Side-chain swaps in a nanobody against a GntR family regulator

The starting design is a 117-residue nanobody (VHH), modelled against a GntR family transcriptional regulator from Alkalicoccobacillus gibsonii, possibly just one domain of that protein. Nothing here is measured: the structures are predictions, and every effect on binding is judged from how a computer model rates the interface.

Target sequence: MVKYQHIAETIEMKITKNEPYYKGKLPVVETLMATYEVSKSTIIKSLAILEEKGLIYQVRGSGIYVRKPKRQSGYLKYPQYVLNEVNSDTDRVLETVKLTIQKPNRETAHLLELSDTDEIYYLERIHSIDGEVICIEKSFYNKKHVTYLNHEITTGSIIDYIKKAYGYQSIHFETYLNVDVLSNLEAKILGLNEKDPKITFNVMYYLPNYNPLGLTNLTYHYKRSTFHFQTTSG

Starting nanobody: EVQLVESGGGLVQPGGSLRLSCVGSGRTFSSYPVGWYRQAPGQEPEFLARIISERIIIYADSVKGRFTISRDLAKSTVYLQMDYLKPEDTAVYYCNAISLYRNTEAWGQGTQVTVSS

Predicted complex (target, then binder):
Amino acid sequence: MVKYQHIAETIEMKITKNEPYYKGKLPVVETLMATYEVSKSTIIKSLAILEEKGLIYQVRGSGIYVRKPKRQSGYLKYPQYVLNEVNSDTDRVLETVKLTIQKPNRETAHLLELSDTDEIYYLERIHSIDGEVICIEKSFYNKKHVTYLNHEITTGSIIDYIKKAYGYQSIHFETYLNVDVLSNLEAKILGLNEKDPKITFNVMYYLPNYNPLGLTNLTYHYKRSTFHFQTTSG
Amino acid sequence: EVQLVESGGGLVQPGGSLRLSCVGSGRTFSSYPVGWYRQAPGQEPEFLARIISERIIIYADSVKGRFTISRDLAKSTVYLQMDYLKPEDTAVYYCNAISLYRNTEAWGQGTQVTVSS
Repeated sequence: MVKYQHIAETIEMKITKNEPYYKGKLPVVETLMATYEVSKSTIIKSLAILEEKGLIYQVRGSGIYVRKPKRQSGYLKYPQYVLNEVNSDTDRVLETVKLTIQKPNRETAHLLELSDTDEIYYLERIHSIDGEVICIEKSFYNKKHVTYLNHEITTGSIIDYIKKAYGYQSIHFETYLNVDVLSNLEAKILGLNEKDPKITFNVMYYLPNYNPLGLTNLTYHYKRSTFHFQTTSG
Repeated sequence: EVQLVESGGGLVQPGGSLRLSCVGSGRTFSSYPVGWYRQAPGQEPEFLARIISERIIIYADSVKGRFTISRDLAKSTVYLQMDYLKPEDTAVYYCNAISLYRNTEAWGQGTQVTVSS
């Protein structure tokens, strides 16, 4: 792992956990150099990564600052709730309803570029916050790339597991957002009525060489569907 | 396929308690979301409670605080504990298991609960 990428991830974790000195104004570059025992150029590269992710901003002559959402609550952070990238700072309870190895259906085989001899892991999880169901998850992972998955692993981020277990530094995402209506069974699980609105995310996962890794369909409770994004045009 | 059998219904006085059981057949019953519904004659079925896991349970507002759903994995059984029963609780009670994967649901044949003074 390149040092500046590791330092960026460490600082991101501290920001996410709201640790002292990472709540608002970050330490100056000189302090960060001393803390992580690295050169100025390494710190500058780390900060550039954080700024590109929309986590910080820098003000010439003033310092380095954490970007705070204007709304203090009532929203879901996009990476945690859609990309399943970061496990920290979530109140979410994940309950695995089904984990099985099976042959893909026609649509899944097409999307993941699978043959009739290939297998997938099918994973179904229900997400809740404060005892209320917020999301139905259906995930499909190509077993040629995800050779092992068990129930204990499904209590957390599957993408983080895949990166660690198989040594990938990055996973590519492609996300489609749709608005639709709930089926009868979806409504029963979410505690809503058939034909009530739903927000769905269809997330495709690709390996660094852009081979399909898997896909996830997320169906969110419409009353809990405010999603927060932060980006930079630069 | 999952088959469900309810039991534990009967006659009870107002203010009393009753525990219904839903026994599932099939090796995967313990992983299914299981719910309870009731239906009085001439009425639409009413959702009461659903257990997805020991950590994820949904209650209808009409029974929250009085009814408790639970699951015994070893016995492949889901329970509905009903306390402080009222005449309005008189109905046939059904359990229901859902498979989102198969887009199917299974129902039991029901058990009668009668609350009368």

Numbering runs sequentially along each chain and follows no antibody scheme. The nanobody sits across a group of target strands and the neighboring helical stretch from N184 to L190. In CDR2, binder S53 and R55 bond to target E95, I52 and I56 rest on target I126, and R50 reaches the backbone of target K188. In CDR3, binder I98 and L100 lie against target L185 and I189, Y101 meets target K98, Q102 and Y122, and E105 pairs with target K188. Binder P33 in CDR1 and Y37 in the framework add packing. Each design below is made from, and compared with, the incumbent, meaning the best design so far.

Design 1. R50N, in CDR2, is predicted to destabilize the complex severely. The arginine lies along target K188 and hydrogen-bonds to its backbone. With asparagine the model finds no reliable placement for the nanobody, so there are no new contacts to inspect. A short amide probably cannot span the same distance. The starting design remains the incumbent.

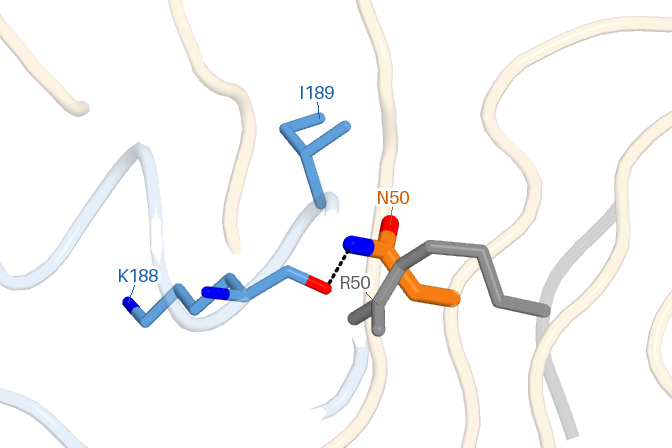
R50N beside target K188 and I189, with the old side chain in gray, the new one in orange and target residues in blue. Here and below, any dashes link polar atoms that lie close in one sampled model; the text counts only contacts that most of the models share.

Design 2. I98E, in CDR3, is computed to be strongly unfavorable and is dropped. The isoleucine nestles against L185, K188 and I189 on the target helix, whereas the glutamate variant has no dependable binding geometry. Although a lysine is nearby, this patch is mostly hydrocarbon, and burying a carboxylate there is likely to be costly.

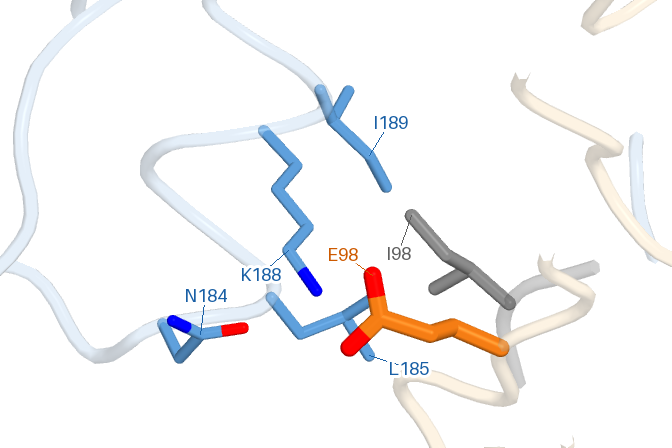
I98E with target N184, L185, K188 and I189.

Design 3. Y101D, in CDR3, is predicted to be beneficial and becomes the incumbent. The tyrosine packs against target K98, Q102 and Y122 and hydrogen-bonds to Q102. Aspartate gives up Q102, stays against K98 and Y122, and forms a salt bridge with K98. That charge pair plausibly outweighs the lost ring, along with the packing that lapses between binder P33 and target V97 and between binder Y37 and target K188.

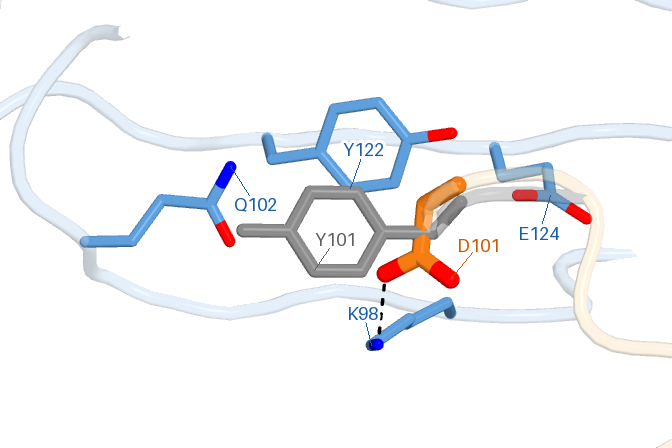
Y101D among target K98, Q102, Y122 and E124.

Design 4. R50K is predicted to be deleterious, so the arginine stays. Lysine keeps the positive charge but only grazes target K188, without the hydrogen bond to its backbone. Taken with the asparagine result, this suggests that the site depends on arginine's reach and its broad, hydrogen-donating guanidinium group, and that charge alone is not enough.

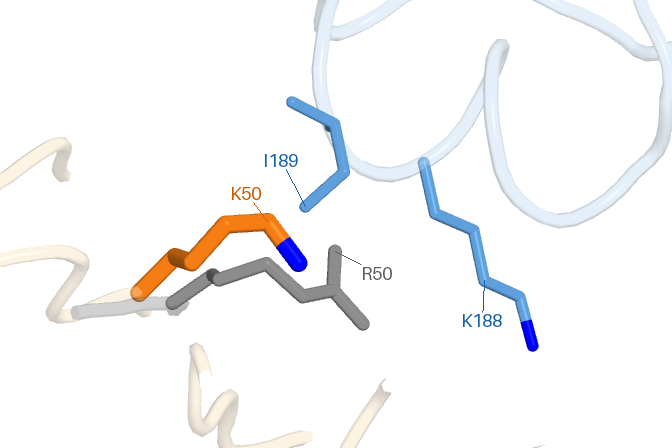
R50K next to target K188 and I189.

Design 5. N103D, in CDR3, is computed to be favorable and is carried forward alongside Y101D. Both asparagine and aspartate merely brush target L185. Binder P33 regains its packing on target V97, but the contacts at the swapped position do not explain the gain.

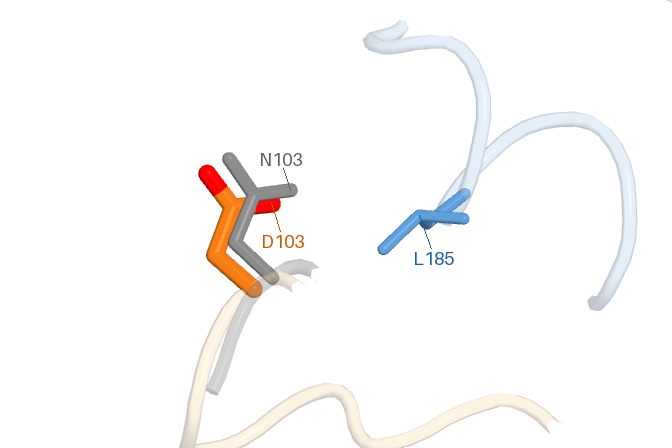
N103D near target L185.

Design 6. R55H/R102E/E105W, spanning CDR2 and CDR3, is predicted to be highly deleterious and is set aside. In the incumbent, binder R55 packs on target V93 and forms a salt bridge with E95, while binder E105 touches target L185 and pairs with K188. Binder R102 sits close to the like charge of target K98. The variant cannot be placed with confidence. Removing salt bridges may overwhelm any relief of repulsion at 102, but the swaps cannot be judged separately.

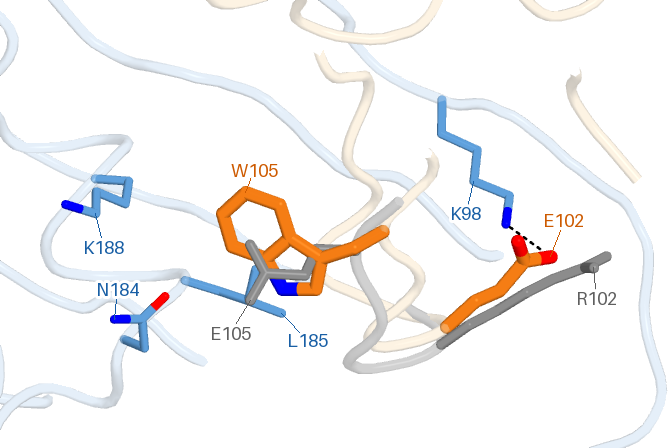
E105W and R102E with target K98, N184, L185 and K188.

Design 7. I52Y/I58Y/D101E, again in CDR2 and CDR3, is computed to be unfavorable, and the incumbent stands. Binder Y52 keeps target I126, adds V133 and I189, and bonds to the I189 backbone. Binder Y58, replacing a lightly engaged isoleucine, spreads over target E132, V133 and G191 and bonds to the V133 backbone. Binder E101 retains the K98 salt bridge and reaches Q102. However, binder R55 and I56 lose packing on target E95 and I126, respectively. The larger rings may displace their CDR2 neighbors, though no swap is isolated. Added contacts do not guarantee a better predicted interface.

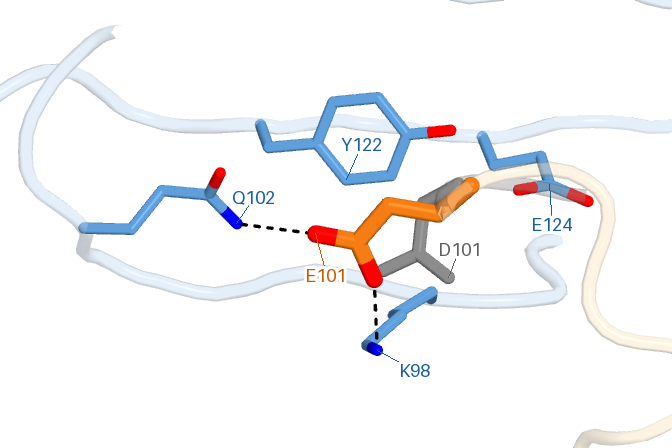
D101E among target K98, Q102, Y122 and E124.

Design 8. R50D/L100R/T104D is predicted to destabilize the complex greatly and is discarded. It reverses the charge at 50 and puts an arginine in place of L100, which packs against target E124, I136, L185 and I189. Binder T104 only skims target L185. No trustworthy pose emerges. Losing R50 could be sufficient, given the earlier swaps there, and a charge in the largely nonpolar site at 100 may add to the damage.

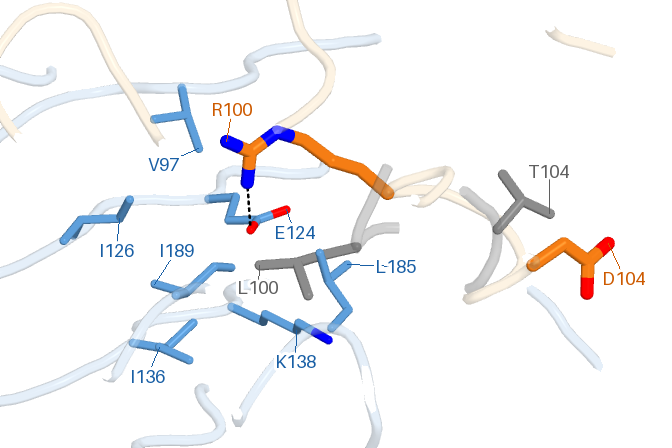
L100R and T104D with target V97, E124, I126, I136, K138, L185 and I189.

Design 9. For R50S/I56P/L100Q the computed effect is again strongly unfavorable, leaving the incumbent in place. The model cannot settle on a binding mode. Serine is much shorter than R50, glutamine makes position 100 polar, and proline constrains the backbone where I56 rests on target E95, I126 and S128. Any of these could contribute.

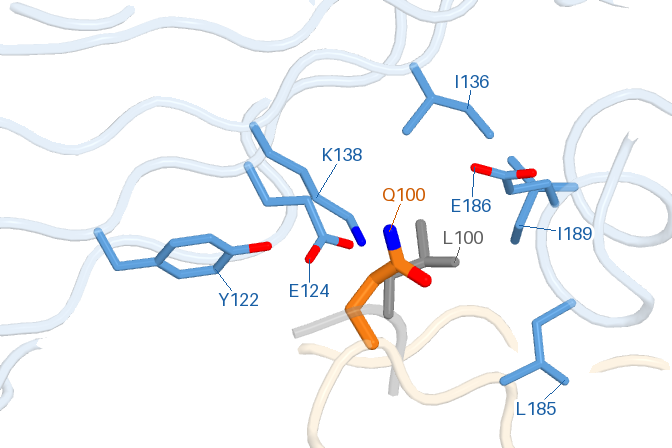
L100Q, laid onto the earlier design's pose, with target Y122, E124, I136, K138, L185, E186 and I189.

Design 10. D101S is predicted to be deleterious and is not kept. Serine still packs against target K98 and Y122 and gains a backbone hydrogen bond with E124, but its link to K98 is now a hydrogen bond instead of a salt bridge. Binder P33 also loses target V97. The aspartate's charge appears worth having, even close to the acidic target E124.

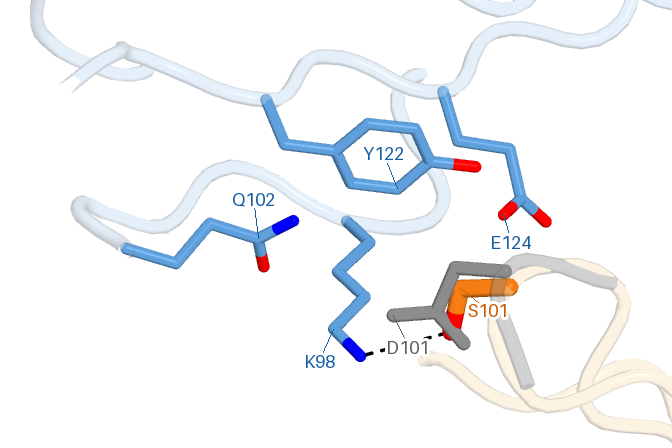
D101S with target K98, Q102, Y122 and E124.

Design 11. L100I is computed to be unfavorable, so leucine is retained. Isoleucine holds on to target E124 and I189 but loses I136, L185 and the backbone hydrogen bond with K138. Elsewhere, binder D101 gains a backbone bond with target E124, and binder R55 stops packing on target E95. The two side chains are similar in size and hydrophobicity, which points to shape: branching next to the backbone seems to fit this site less well.

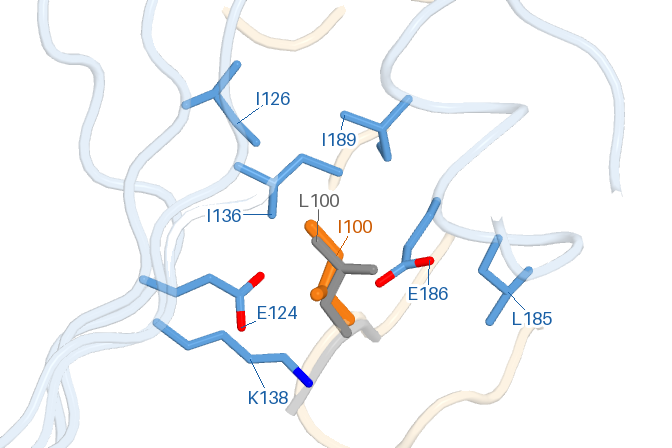
L100I surrounded by target E124, I126, I136, K138, L185, E186 and I189.

Design 12. D101Q is predicted to destabilize the complex, and aspartate stays. Glutamine hydrogen-bonds to target K98 and Q102 and touches Y122, but cannot form a salt bridge. Tyrosine, serine and glutamine all fall short of aspartate here, consistent with a preference for negative charge beside K98.

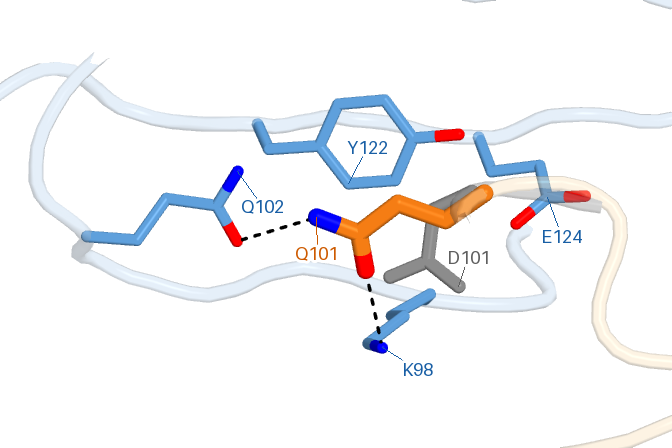
D101Q with target K98, Q102, Y122 and E124.

Design 13. I56T/I58Q/S99D, in CDR2 and CDR3, is predicted to stabilize the complex and takes over as the incumbent. Binder T56 trades nonpolar packing for hydrogen bonds to target E95 and S128. Binder Q58 bonds to the backbone of target K188 and I189, where isoleucine made little contact. Binder D99 turns a glancing touch into another salt bridge with target K98. Around them, binder I52 gains target I189, and binder D101 reaches target Q102 and no longer crowds E124. Binder R55 exchanges its salt bridge with target E95 for a backbone hydrogen bond. Better matching of polar groups is a likely cause, but the credit belongs to the set.

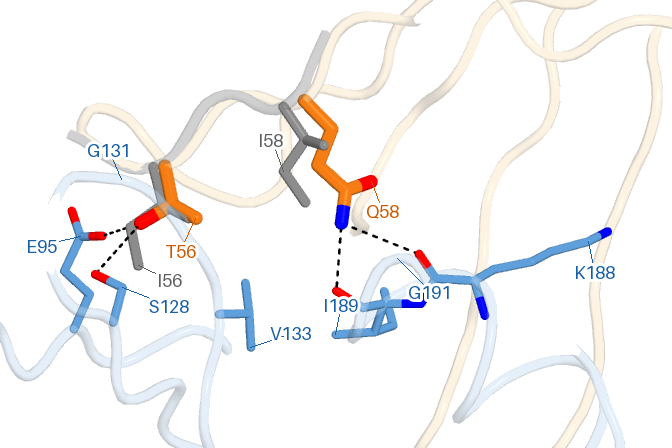
I56T and I58Q with target E95, S128, G131, V133, K188, I189 and G191.

Design 14. D99L is predicted to be deleterious and is rejected. Leucine loses the salt bridge to target K98 and finds no lasting contact of its own. Binder D101 also loses target Q102 and is again close to E124. The aspartate at 99 thus seems useful both for its charge pair and, perhaps, for positioning the loop.

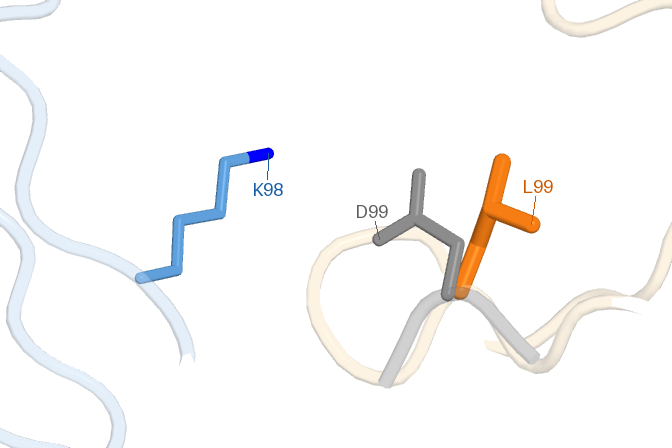
D99L near target K98.

Design 15. T104V, in CDR3, is predicted to be neutral, and the incumbent is unchanged. Threonine and valine have similar shapes, and each makes only marginal contact with target L185. Binder R55 loses its packing on target V93 with little apparent consequence. The hydroxyl at 104 seems to matter little.

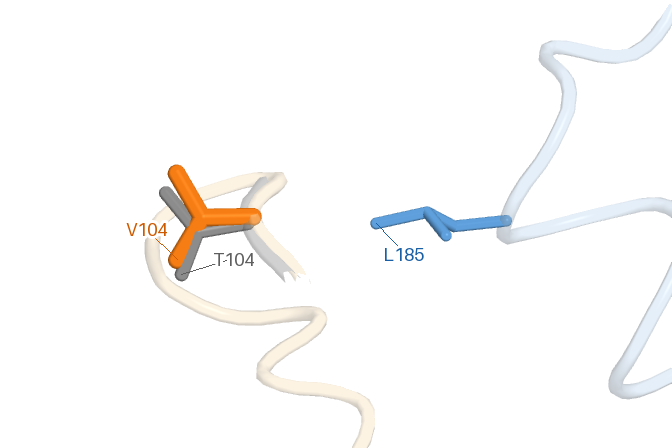
T104V near target L185.

The best overall is design 13, which carries I56T/I58Q/S99D/Y101D/N103D relative to the start. Its interface is modelled with confidence and is computed to be far more favorable than the starting one.

Final nanobody: EVQLVESGGGLVQPGGSLRLSCVGSGRTFSSYPVGWYRQAPGQEPEFLARIISERTIQYADSVKGRFTISRDLAKSTVYLQMDYLKPEDTAVYYCNAIDLDRDTEAWGQGTQVTVSS

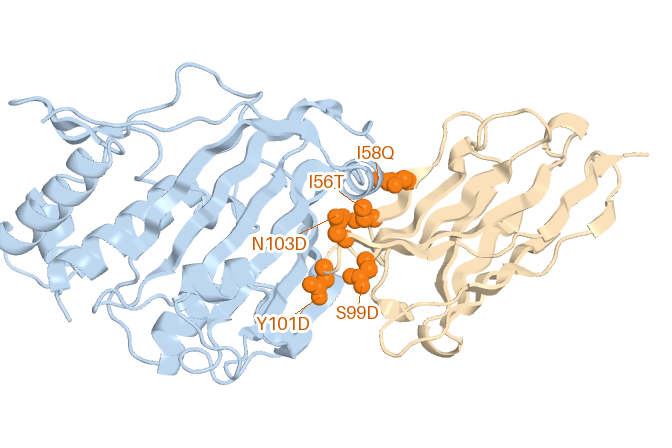
The whole final complex, with the target in pale blue, the binder in pale orange and the side chains that differ from the start as orange spheres.

For this target, the predictions favor a nonpolar core bordered by well-matched polar groups. The core is binder I98 and L100 against target L185 and I189, with leucine's shape at 100 also reaching I136. Arginine is preferred at binder 50 for its hold on the backbone of target K188. Target K98 is best met by aspartates at binder 99 and 101. In CDR2, T56 and Q58 supply hydrogen bonds and are supported as a set with D99. Aspartate is also favored at 103, for unclear reasons, while 104 accepts threonine or valine. Binder S53 and R55 at target E95, and E105 at target K188, persist in the best model, though none is tested alone.

The predictions argue against replacing R50, even with lysine, and against an acid at 98, isoleucine at 100, or uncharged residues at 99 and 101. Polar residues at 100 and bulky rings at 52 and 58 also warrant caution, although that evidence comes only from combined swaps.